# A minibinder against the ribonuclease P protein component

Our target is the ribonuclease P protein component from Actinomycetota.

Target sequence: MPDTRRRKRGRLSRSAEFERAYRQGRSHSNRHLVVYAFARGTGEEPRLGVSVSRKVGGAVDRNRVKRLLREAYAAEVELVPAGHDVVVVARPSARELAEREGLQGVRAALRELLEKAGSR

Starting binder: SEEARRELEELLRQGPTYRDLAELYERLFSRFMRAVFRGDLDADEIERYYRLFKRMQRLIEAAYRREYLQ

A model of the two together, with the target as the first chain:
């Protein structure tokens, strides 16, 4: 009797995709930021999440830091490892960095950590 | 992330397969990323999710090796 419940895709033919899903998340931090890199199961474009500590200040201050981080990320996106999503957490000192050094300072702080995430 | 941790512990009591663990991982990660986008998680909560995902990745690898590799 034929078995009509065969899998649409063989498990072995998808082994490489499953192994990419197993890649560990990594984190790197400095005074201002924490960067988390998370492996995912497909080679889609990297996604960015930004979280800003409530200790940074009120909504206006936090949204300004978020905007600067998104701009900095866009400028440094080629450093992001293929097949990873990135979450950036701004620590309280990021507000002072943004006020003192603007986009250039935030970008440098982010680049430092993305270079570490990409080195493997 | 306390809710996510409880979901994992409950699944572990059931003797889960590789597929069961992989499916939970995808569901929890999607939930996590949505919470990050909404701004619902503080730094400590993100770190706890990160540690949970690292633990889950080890469990998934172990289950895969048991079921498909020798």
């Amino acid at each position: 009797m034929p078995d009509t419940r065969r899998r649409k895709r063989g498990r072995l033919s998808r082994s490489a995709e499953f192994e990419r899903a197993y890649r560990q998340g990594r984190s790197h931090s400095n005074r201002h930021l924490v960067v988390y890199a998370f492996a995912r199961g497909t080679g889609e474009e990297p996604r960015l999440g930004v979280s800003v500590s409530r200790k940074v200040g009120g909504a206006v201050d936090r949204n300004r830091v978020k905007r600067l981080l998104r701009e900095a990320y866009a400028a440094e996106v080629e450093l992001v490892p293929a097949g990873h999503d990135v979450v950036v957490v701004a620590r309280p000192s990021a507000r002072e960095l943004a006020e003192r050094e603007g986009l250039q300072g935030v970008r440098a702080a982010l680049r430092e950590l993305l270079e570490k995430a990409g080195s493997r | 992330s306390e809710e996510a941790r409880r979901e994992l512990e409950e699944l572990l009591r059931q003797g889960p397969t590789y597929r069961d663990l992989a499916e939970l991982y995808e569901r929890l990660f999607s939930r996590f990323m949505r919470a990050v986008f909404r701004g619902d998680l503080d730094a400590d909560e993100i770190e706890r999710y990160y540690r949970l995902f690292k633990r889950m990745q080890r469990l998934i690898e172990a289950a895969y090796r048991r079921e498909y590799l020798q």

Every structure and outcome we discuss is computed, with effects on binding judged from predicted complexes rather than measured.

## The face of the target's sheet

We begin with F29L/Y50F. Binder Phe29, in helix 2, rests on target Phe38. Binder Tyr50, in helix 3, lies across target Gly25, Arg26, Ser27, Tyr36 and Phe38, hydrogen bonding to the Ser27 backbone. With this pair, predicted affinity rises, and it becomes our baseline. The pose shifts, Leu29 adds target Arg40, and Phe50 keeps the same neighbours without the hydrogen bond. The ring may matter more than its hydroxyl, though we cannot credit either mutation separately.

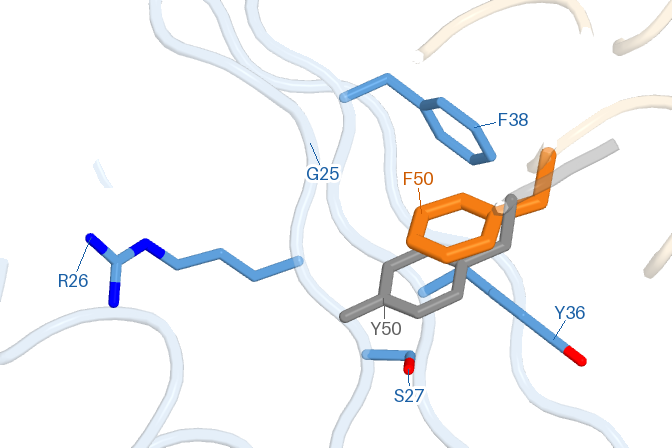
Y50F beside target Gly25, Arg26, Ser27, Tyr36 and Phe38, with the old side chain gray, the new one orange and target residues blue. Only one of the repeated predictions is pictured each time, with dashes for its possible hydrogen bonds; some don't hold up in repeat predictions, and the text doesn't count them.

Next comes V36N, in helix 2, where the valine sits against target Gly49 and Val87. Relative to the baseline, this makes a far poorer binder in the prediction. The binder docks differently, with Asn36 hydrogen bonding to target Tyr22. Presumably a polar amide is ill suited to the nonpolar spot that valine covered.

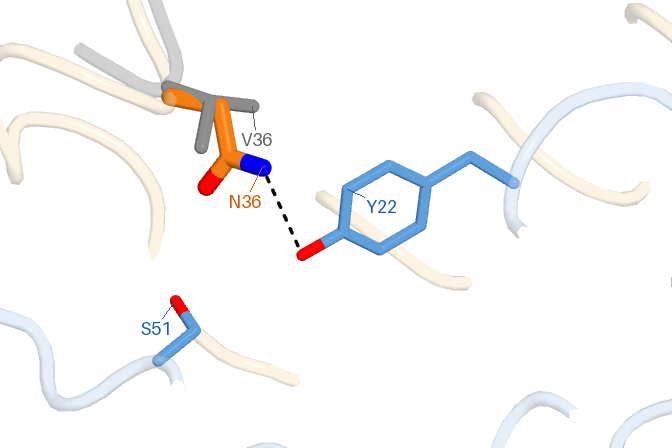
V36N with target Tyr22 and Ser51, the old binder laid onto the new pose.

## The rim near the target's first helix

Now take A22Y/E61I. Binder Ala22 touches target Tyr22, and binder Glu61 touches target Phe18. Under these mutations, computed affinity hardly moves, so we keep the baseline. The new tyrosine reaches target Phe18 and Gly41, and the isoleucine meets Phe18 and Glu19. Binder Tyr18 and Tyr25 lose target Tyr22, however, so gains and losses may cancel.

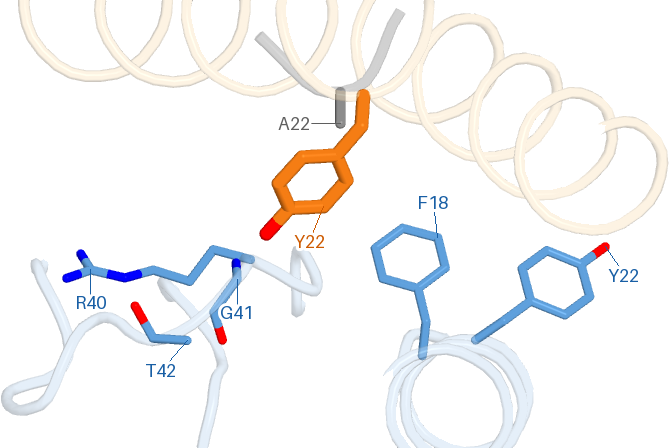
A22Y among target Phe18, Tyr22, Arg40, Gly41 and Thr42.

L69Y changes the binder's tail, where the leucine leans on target Arg11. Predicted affinity stays about where it was, and the baseline stands. Tyr69 only grazes target Ser15, while binder Tyr68 takes over Arg11, which suggests an easily replaced contact.

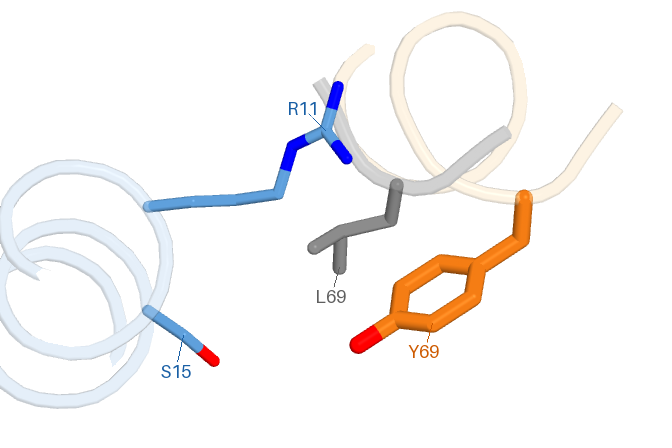
L69Y near target Arg11 and Ser15.

## The middle of the binder helices

With V36Y we return to the valine on target Gly49 and Val87. This mutation is predicted to make a much weaker binder, and we drop it. No reliable docking arrangement emerges, so we have no new contacts to read. A plausible explanation is that tyrosine is too large for a spot so close to the target's backbone.

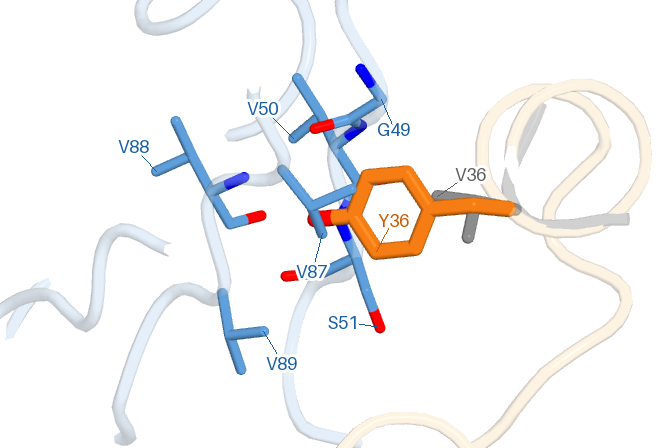
V36Y with target Gly49, Val50, Ser51, Val87, Val88 and Val89, the variant laid onto the earlier design's pose.

The next round is L8F/Y18F/L29F/F50Y. Binder Leu8 has no lasting contact, Tyr18 touches target Phe18 and Tyr22, Leu29 touches Phe38 and Arg40, and Phe50 covers its patch around Tyr36. Modelled affinity moves downward. In a shifted pose, Tyr50 regains its hydrogen bond, but position 29 loses target Arg40, and binder Tyr25 and Glu26 lose their first-round gains. Undoing that round probably contributes, although two other mutations come along.

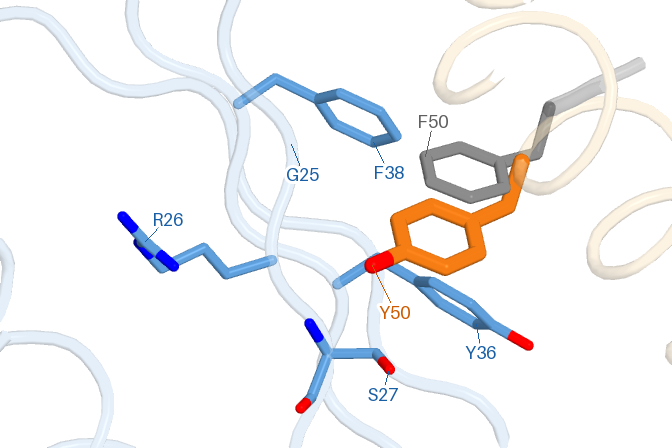
F50Y against target Gly25, Arg26, Ser27, Tyr36 and Phe38.

Consider R6A/L29F. Binder Arg6, in helix 1, makes no steady contact, while Leu29 lies on target Phe38 and Arg40. With this pair, predicted affinity falls sharply. Phe29 adds target Asp85, but binder Glu26, Ser30 and Met33 each lose a contact. The ring may disturb its neighbours, yet the contacts don't explain a drop this large, and we cannot exclude an effect of R6A.

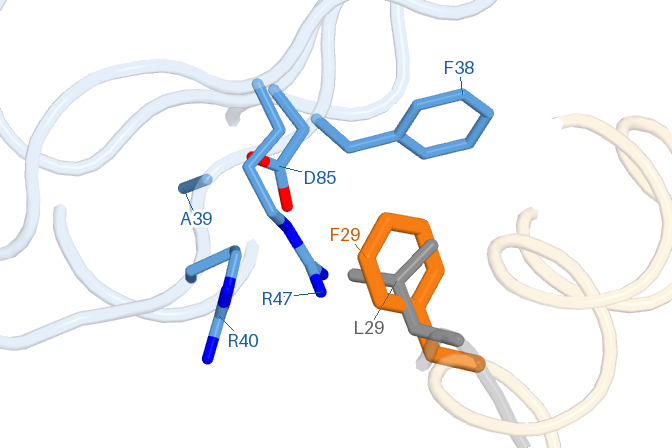
L29F beside target Phe38, Ala39, Arg40, Arg47 and Asp85.

Then we have Y18W/F50Q. Binder Tyr18 meets target Phe18 and Tyr22, and Phe50 spans Gly25 through Ser27, Tyr36 and Phe38. The computed result is a far poorer binder than the baseline. The pose shifts, Trp18 contacts target Glu17 and Phe18, and Gln50 retains only Tyr36. A flexible, polar side chain probably cannot replace a broad ring here.

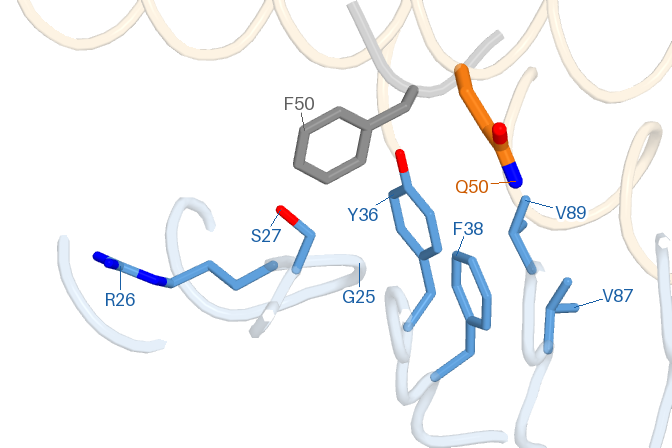
F50Q with target Gly25, Arg26, Ser27, Tyr36, Phe38, Val87 and Val89.

## Helix 3 and its surroundings

Q57N shortens a binder side chain that touches target Gln24 and hydrogen bonds to the backbone of Arg23 and Gly25. Under this mutation, predicted affinity moves upward, giving us a new baseline. Asn57 keeps only the Gln24 contact, and binder Ile60 loses target Phe18. The shorter amide may fit more easily, but the contacts themselves don't explain the gain.

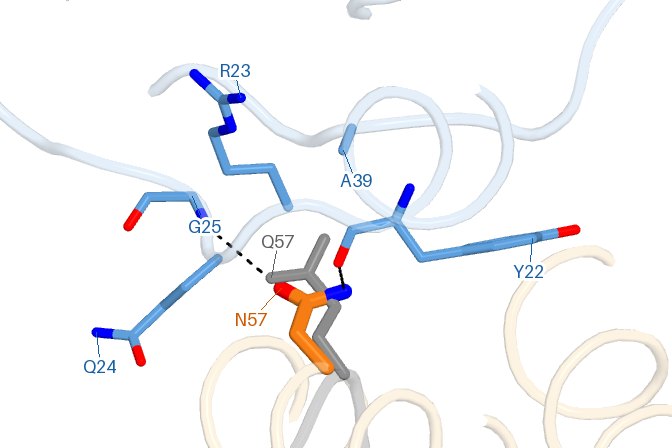
Q57N near target Tyr22, Arg23, Gln24, Gly25 and Ala39.

Now Y18W comes alone, replacing a tyrosine that rests on target Tyr22. Expected affinity is essentially unchanged, and we keep the tyrosine. Trp18 touches both target Phe18 and Tyr22, so this edge seems to accept either ring. That points to F50Q as the likelier cause of the earlier pair's drop, although the baseline has since changed.

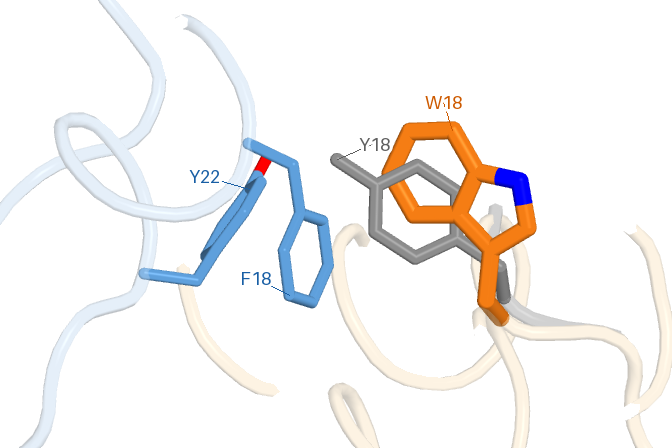
Y18W beside target Phe18 and Tyr22.

In R13K/Y18F/L29F/F50H, binder Arg13 starts with no steady partner, Tyr18 with target Tyr22, Leu29 with Phe38, and Phe50 with its usual patch. Together they are predicted to make a much poorer binder. The docking changes: position 18 loses contact, Phe29 moves to target Glu19, Tyr22 and Arg23, and His50 hydrogen bonds to the Tyr22 and Gly25 backbone. Histidine may be too small and polar for phenylalanine's job, but L29F is also a suspect.

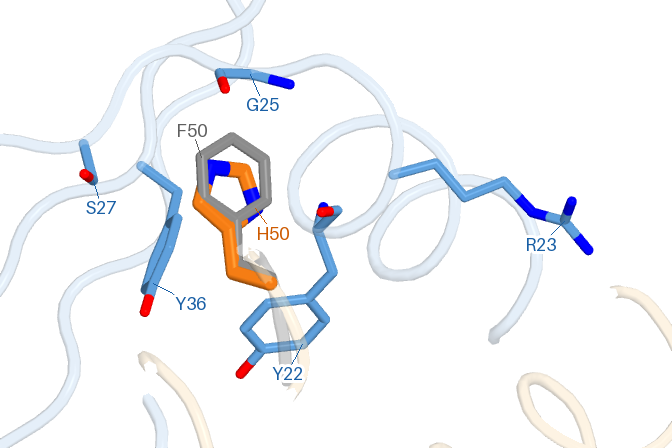
F50H with target Tyr22, Arg23, Gly25, Ser27 and Tyr36, the old binder laid onto the new pose.

Next is V36E/F50M/R58L/E61K. Binder Val36 and Phe50 sit on the target's sheet as before, Arg58 hydrogen bonds to target Gln24, and Glu61 has no steady partner. Computed affinity moves steeply downward. In a different pose, Glu36 hydrogen bonds to target Tyr22 and Ser51, Met50 touches Tyr22, Arg23 and Tyr36, and positions 58 and 61 hold nothing consistently. Burying a charge at 36 would be costly, though we cannot separate that from losing the ring at 50.

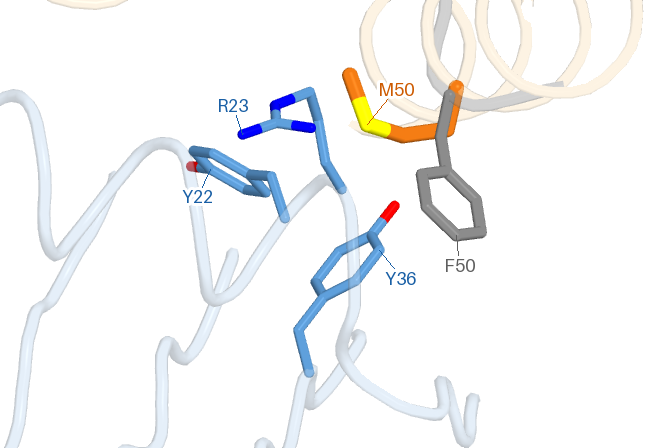
F50M with target Tyr22, Arg23 and Tyr36, the old binder laid onto the new pose.

R65M replaces an arginine late in helix 3 that has no lasting contact with the target. Predicted affinity remains about the same, so the baseline stays. Met65 picks up target Ser15, a peripheral contact that apparently adds little.

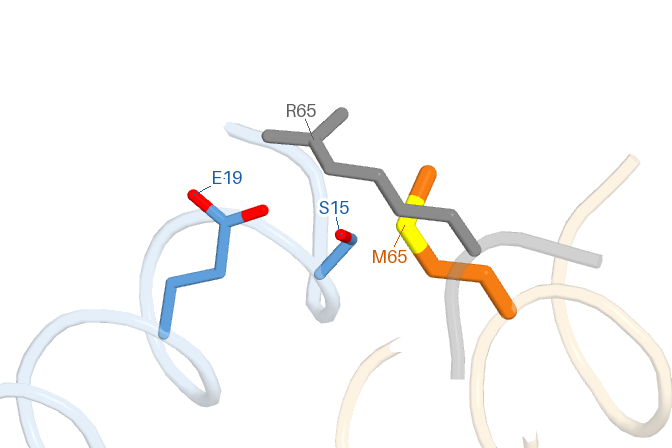
R65M near target Ser15 and Glu19.

## The target's strands around Arg47 and their flanks

We turn to A22I/M33F/F37E/R51Y. Binder Met33 lies on target Arg47, Leu48, Asp85 and Val87, while Ala22, Phe37 and Arg51 have no steady partners. This set makes a better binder in the prediction, and we carry all four forward. Phe33 keeps methionine's neighbours and adds target Phe38, Gly49 and Val86. Glu37 forms a salt bridge with target Arg70, Ile22 meets Arg20, and Tyr51 stays unengaged. Fuller packing and charge pairing are both plausible reasons, but neither is isolated.

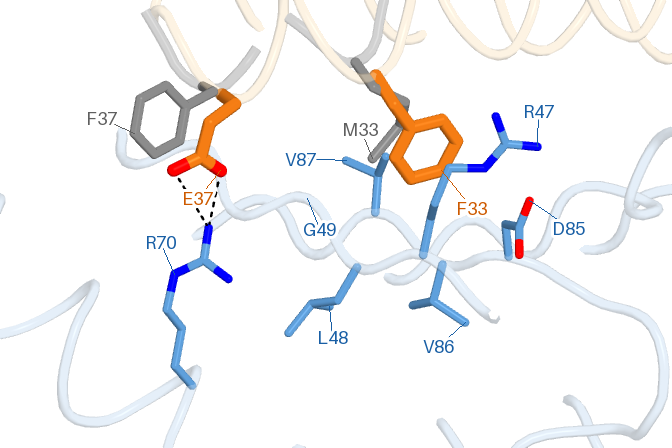
M33F/F37E with target Arg47, Leu48, Gly49, Arg70, Asp85, Val86 and Val87.

Now consider Y25N/E37S/L41N/E61W. Binder Tyr25 lies on target Ala39 and Gly41, Glu37 pairs with Arg70, Leu41 brushes Ser51, and Glu61 contacts Tyr22 and Gln24. Modelled affinity moves downward, and we keep the baseline. The pose shifts, and Trp61 finds target Ser15, Phe18 and Glu19. Asn41 still brushes Ser51, Asn25 keeps only a hydrogen bond to the Ala39 backbone, and Ser37 has no partner. Losing the tyrosine's packing and the salt bridge may outweigh what tryptophan adds.

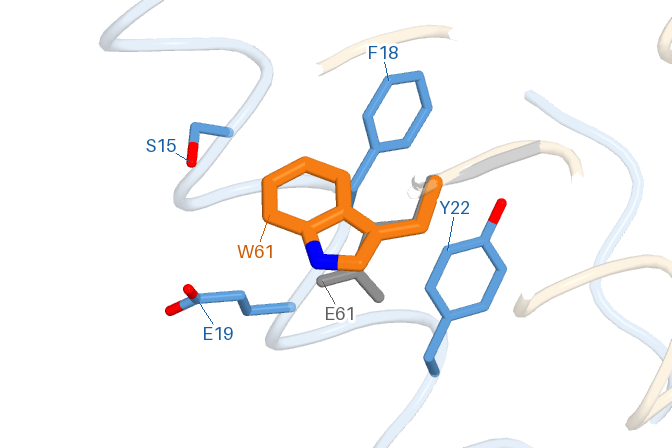
E61W with target Ser15, Phe18, Glu19 and Tyr22, the old binder laid onto the new pose.

E26H/F33Y alters two positions in helix 2. Binder Glu26 touches target Gly41, hydrogen bonds to the Thr42 backbone and pairs with Arg47, while Phe33 nestles against the sheet. With this pair, predicted affinity falls a long way. The pose shifts, and His26 turns to target Tyr22 and the Arg40 backbone. Tyr33 hydrogen bonds to the Val86 backbone but loses Phe38 and Gly49. The missing salt bridge, a hydroxyl displacing the ring, or both could be responsible.

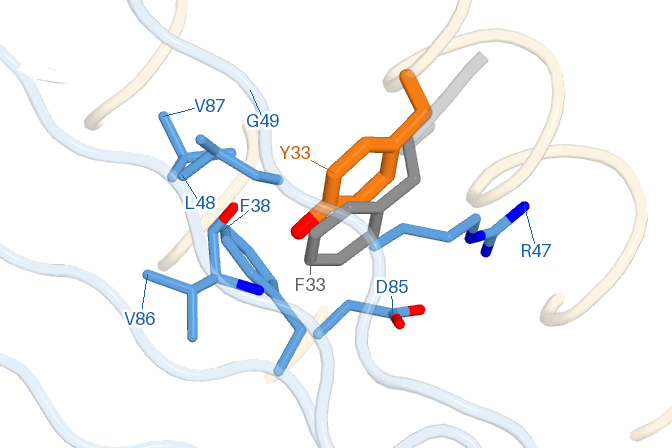
F33Y among target Phe38, Arg47, Leu48, Gly49, Asp85, Val86 and Val87.

F33N changes only that ring, which covers target Phe38, Arg47 through Gly49, and Asp85 through Val87. Relative to the baseline, we get a far weaker predicted binder. The pose shifts, and Asn33 offers just a hydrogen bond to target Asp85. This pocket appears to need nonpolar bulk, which a small amide cannot supply.

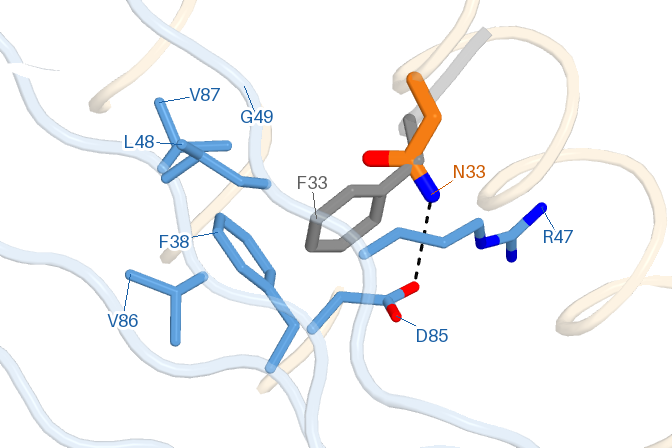
F33N with target Phe38, Arg47, Leu48, Gly49, Asp85, Val86 and Val87.

N57Q lengthens the binder asparagine, which in this baseline hydrogen bonds to target Arg20. Under this mutation, computed affinity moves downward. Gln57 rests on target Tyr22 instead, the pose shifts, and binder Glu61 comes close to the like-charged target Glu19. Both comparisons at 57 thus favor asparagine, perhaps because its shorter reach lets helix 3 settle more comfortably.

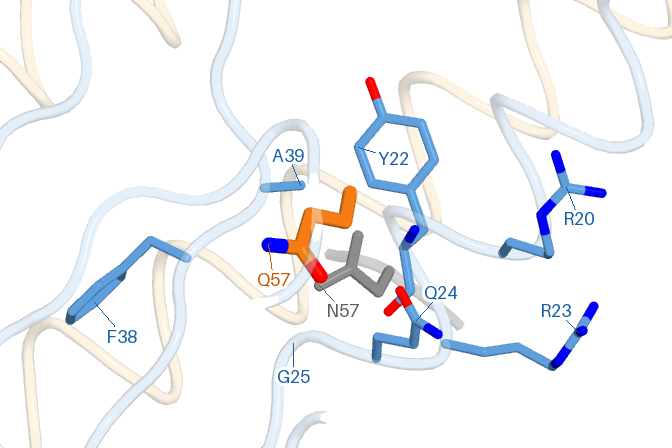
N57Q near target Arg20, Tyr22, Arg23, Gln24, Gly25, Phe38 and Ala39.

## What the target asks of a binder

Our best design carries A22I/F29L/M33F/F37E/Y50F/R51Y/Q57N. It is predicted to bind far better than the start, with a confidently modelled interface.

Final binder: SEEARRELEELLRQGPTYRDLIELYERLLSRFFRAVERGDLDADEIERYFYLFKRMNRLIEAAYRREYLQ

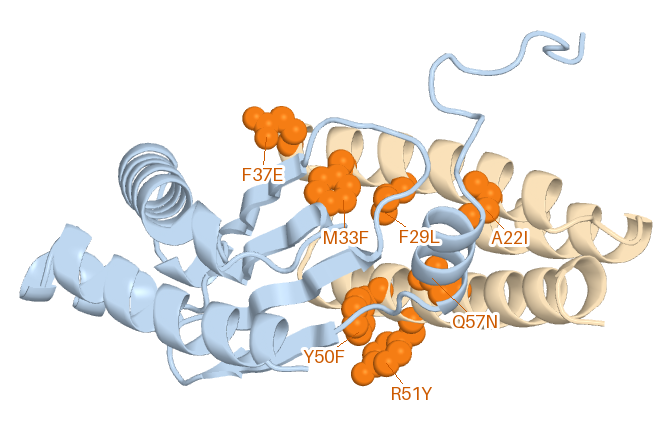
The whole final complex, with the target pale blue, the binder pale orange and side chains that differ from the start as orange spheres.

The predictions favor a nonpolar core laid across the target's sheet. That means phenylalanine at binder 33, in the pocket by target Leu48 and Val87, and at 50, over target Tyr36 and Phe38. Between them, binder 36 suits a compact valine against target Gly49. Leucine looks preferable at 29, although it is never changed alone. Binder Phe32, Ile46 and Phe53 complete this core but go untested.

Around it, the predictions favor asparagine over glutamine at 57 and, more tentatively, tyrosine at 25 and glutamates at 26 and 37, facing target Arg47 and Arg70. The mutations tried alone at binder 18, 65 and 69 make little computed difference.

They argue against polar or bulky residues at 36, small polar ones at 33, and probably anything smaller or more polar than phenylalanine at 50. On this surface, a new hydrogen bond is not predicted to make up for lost core packing.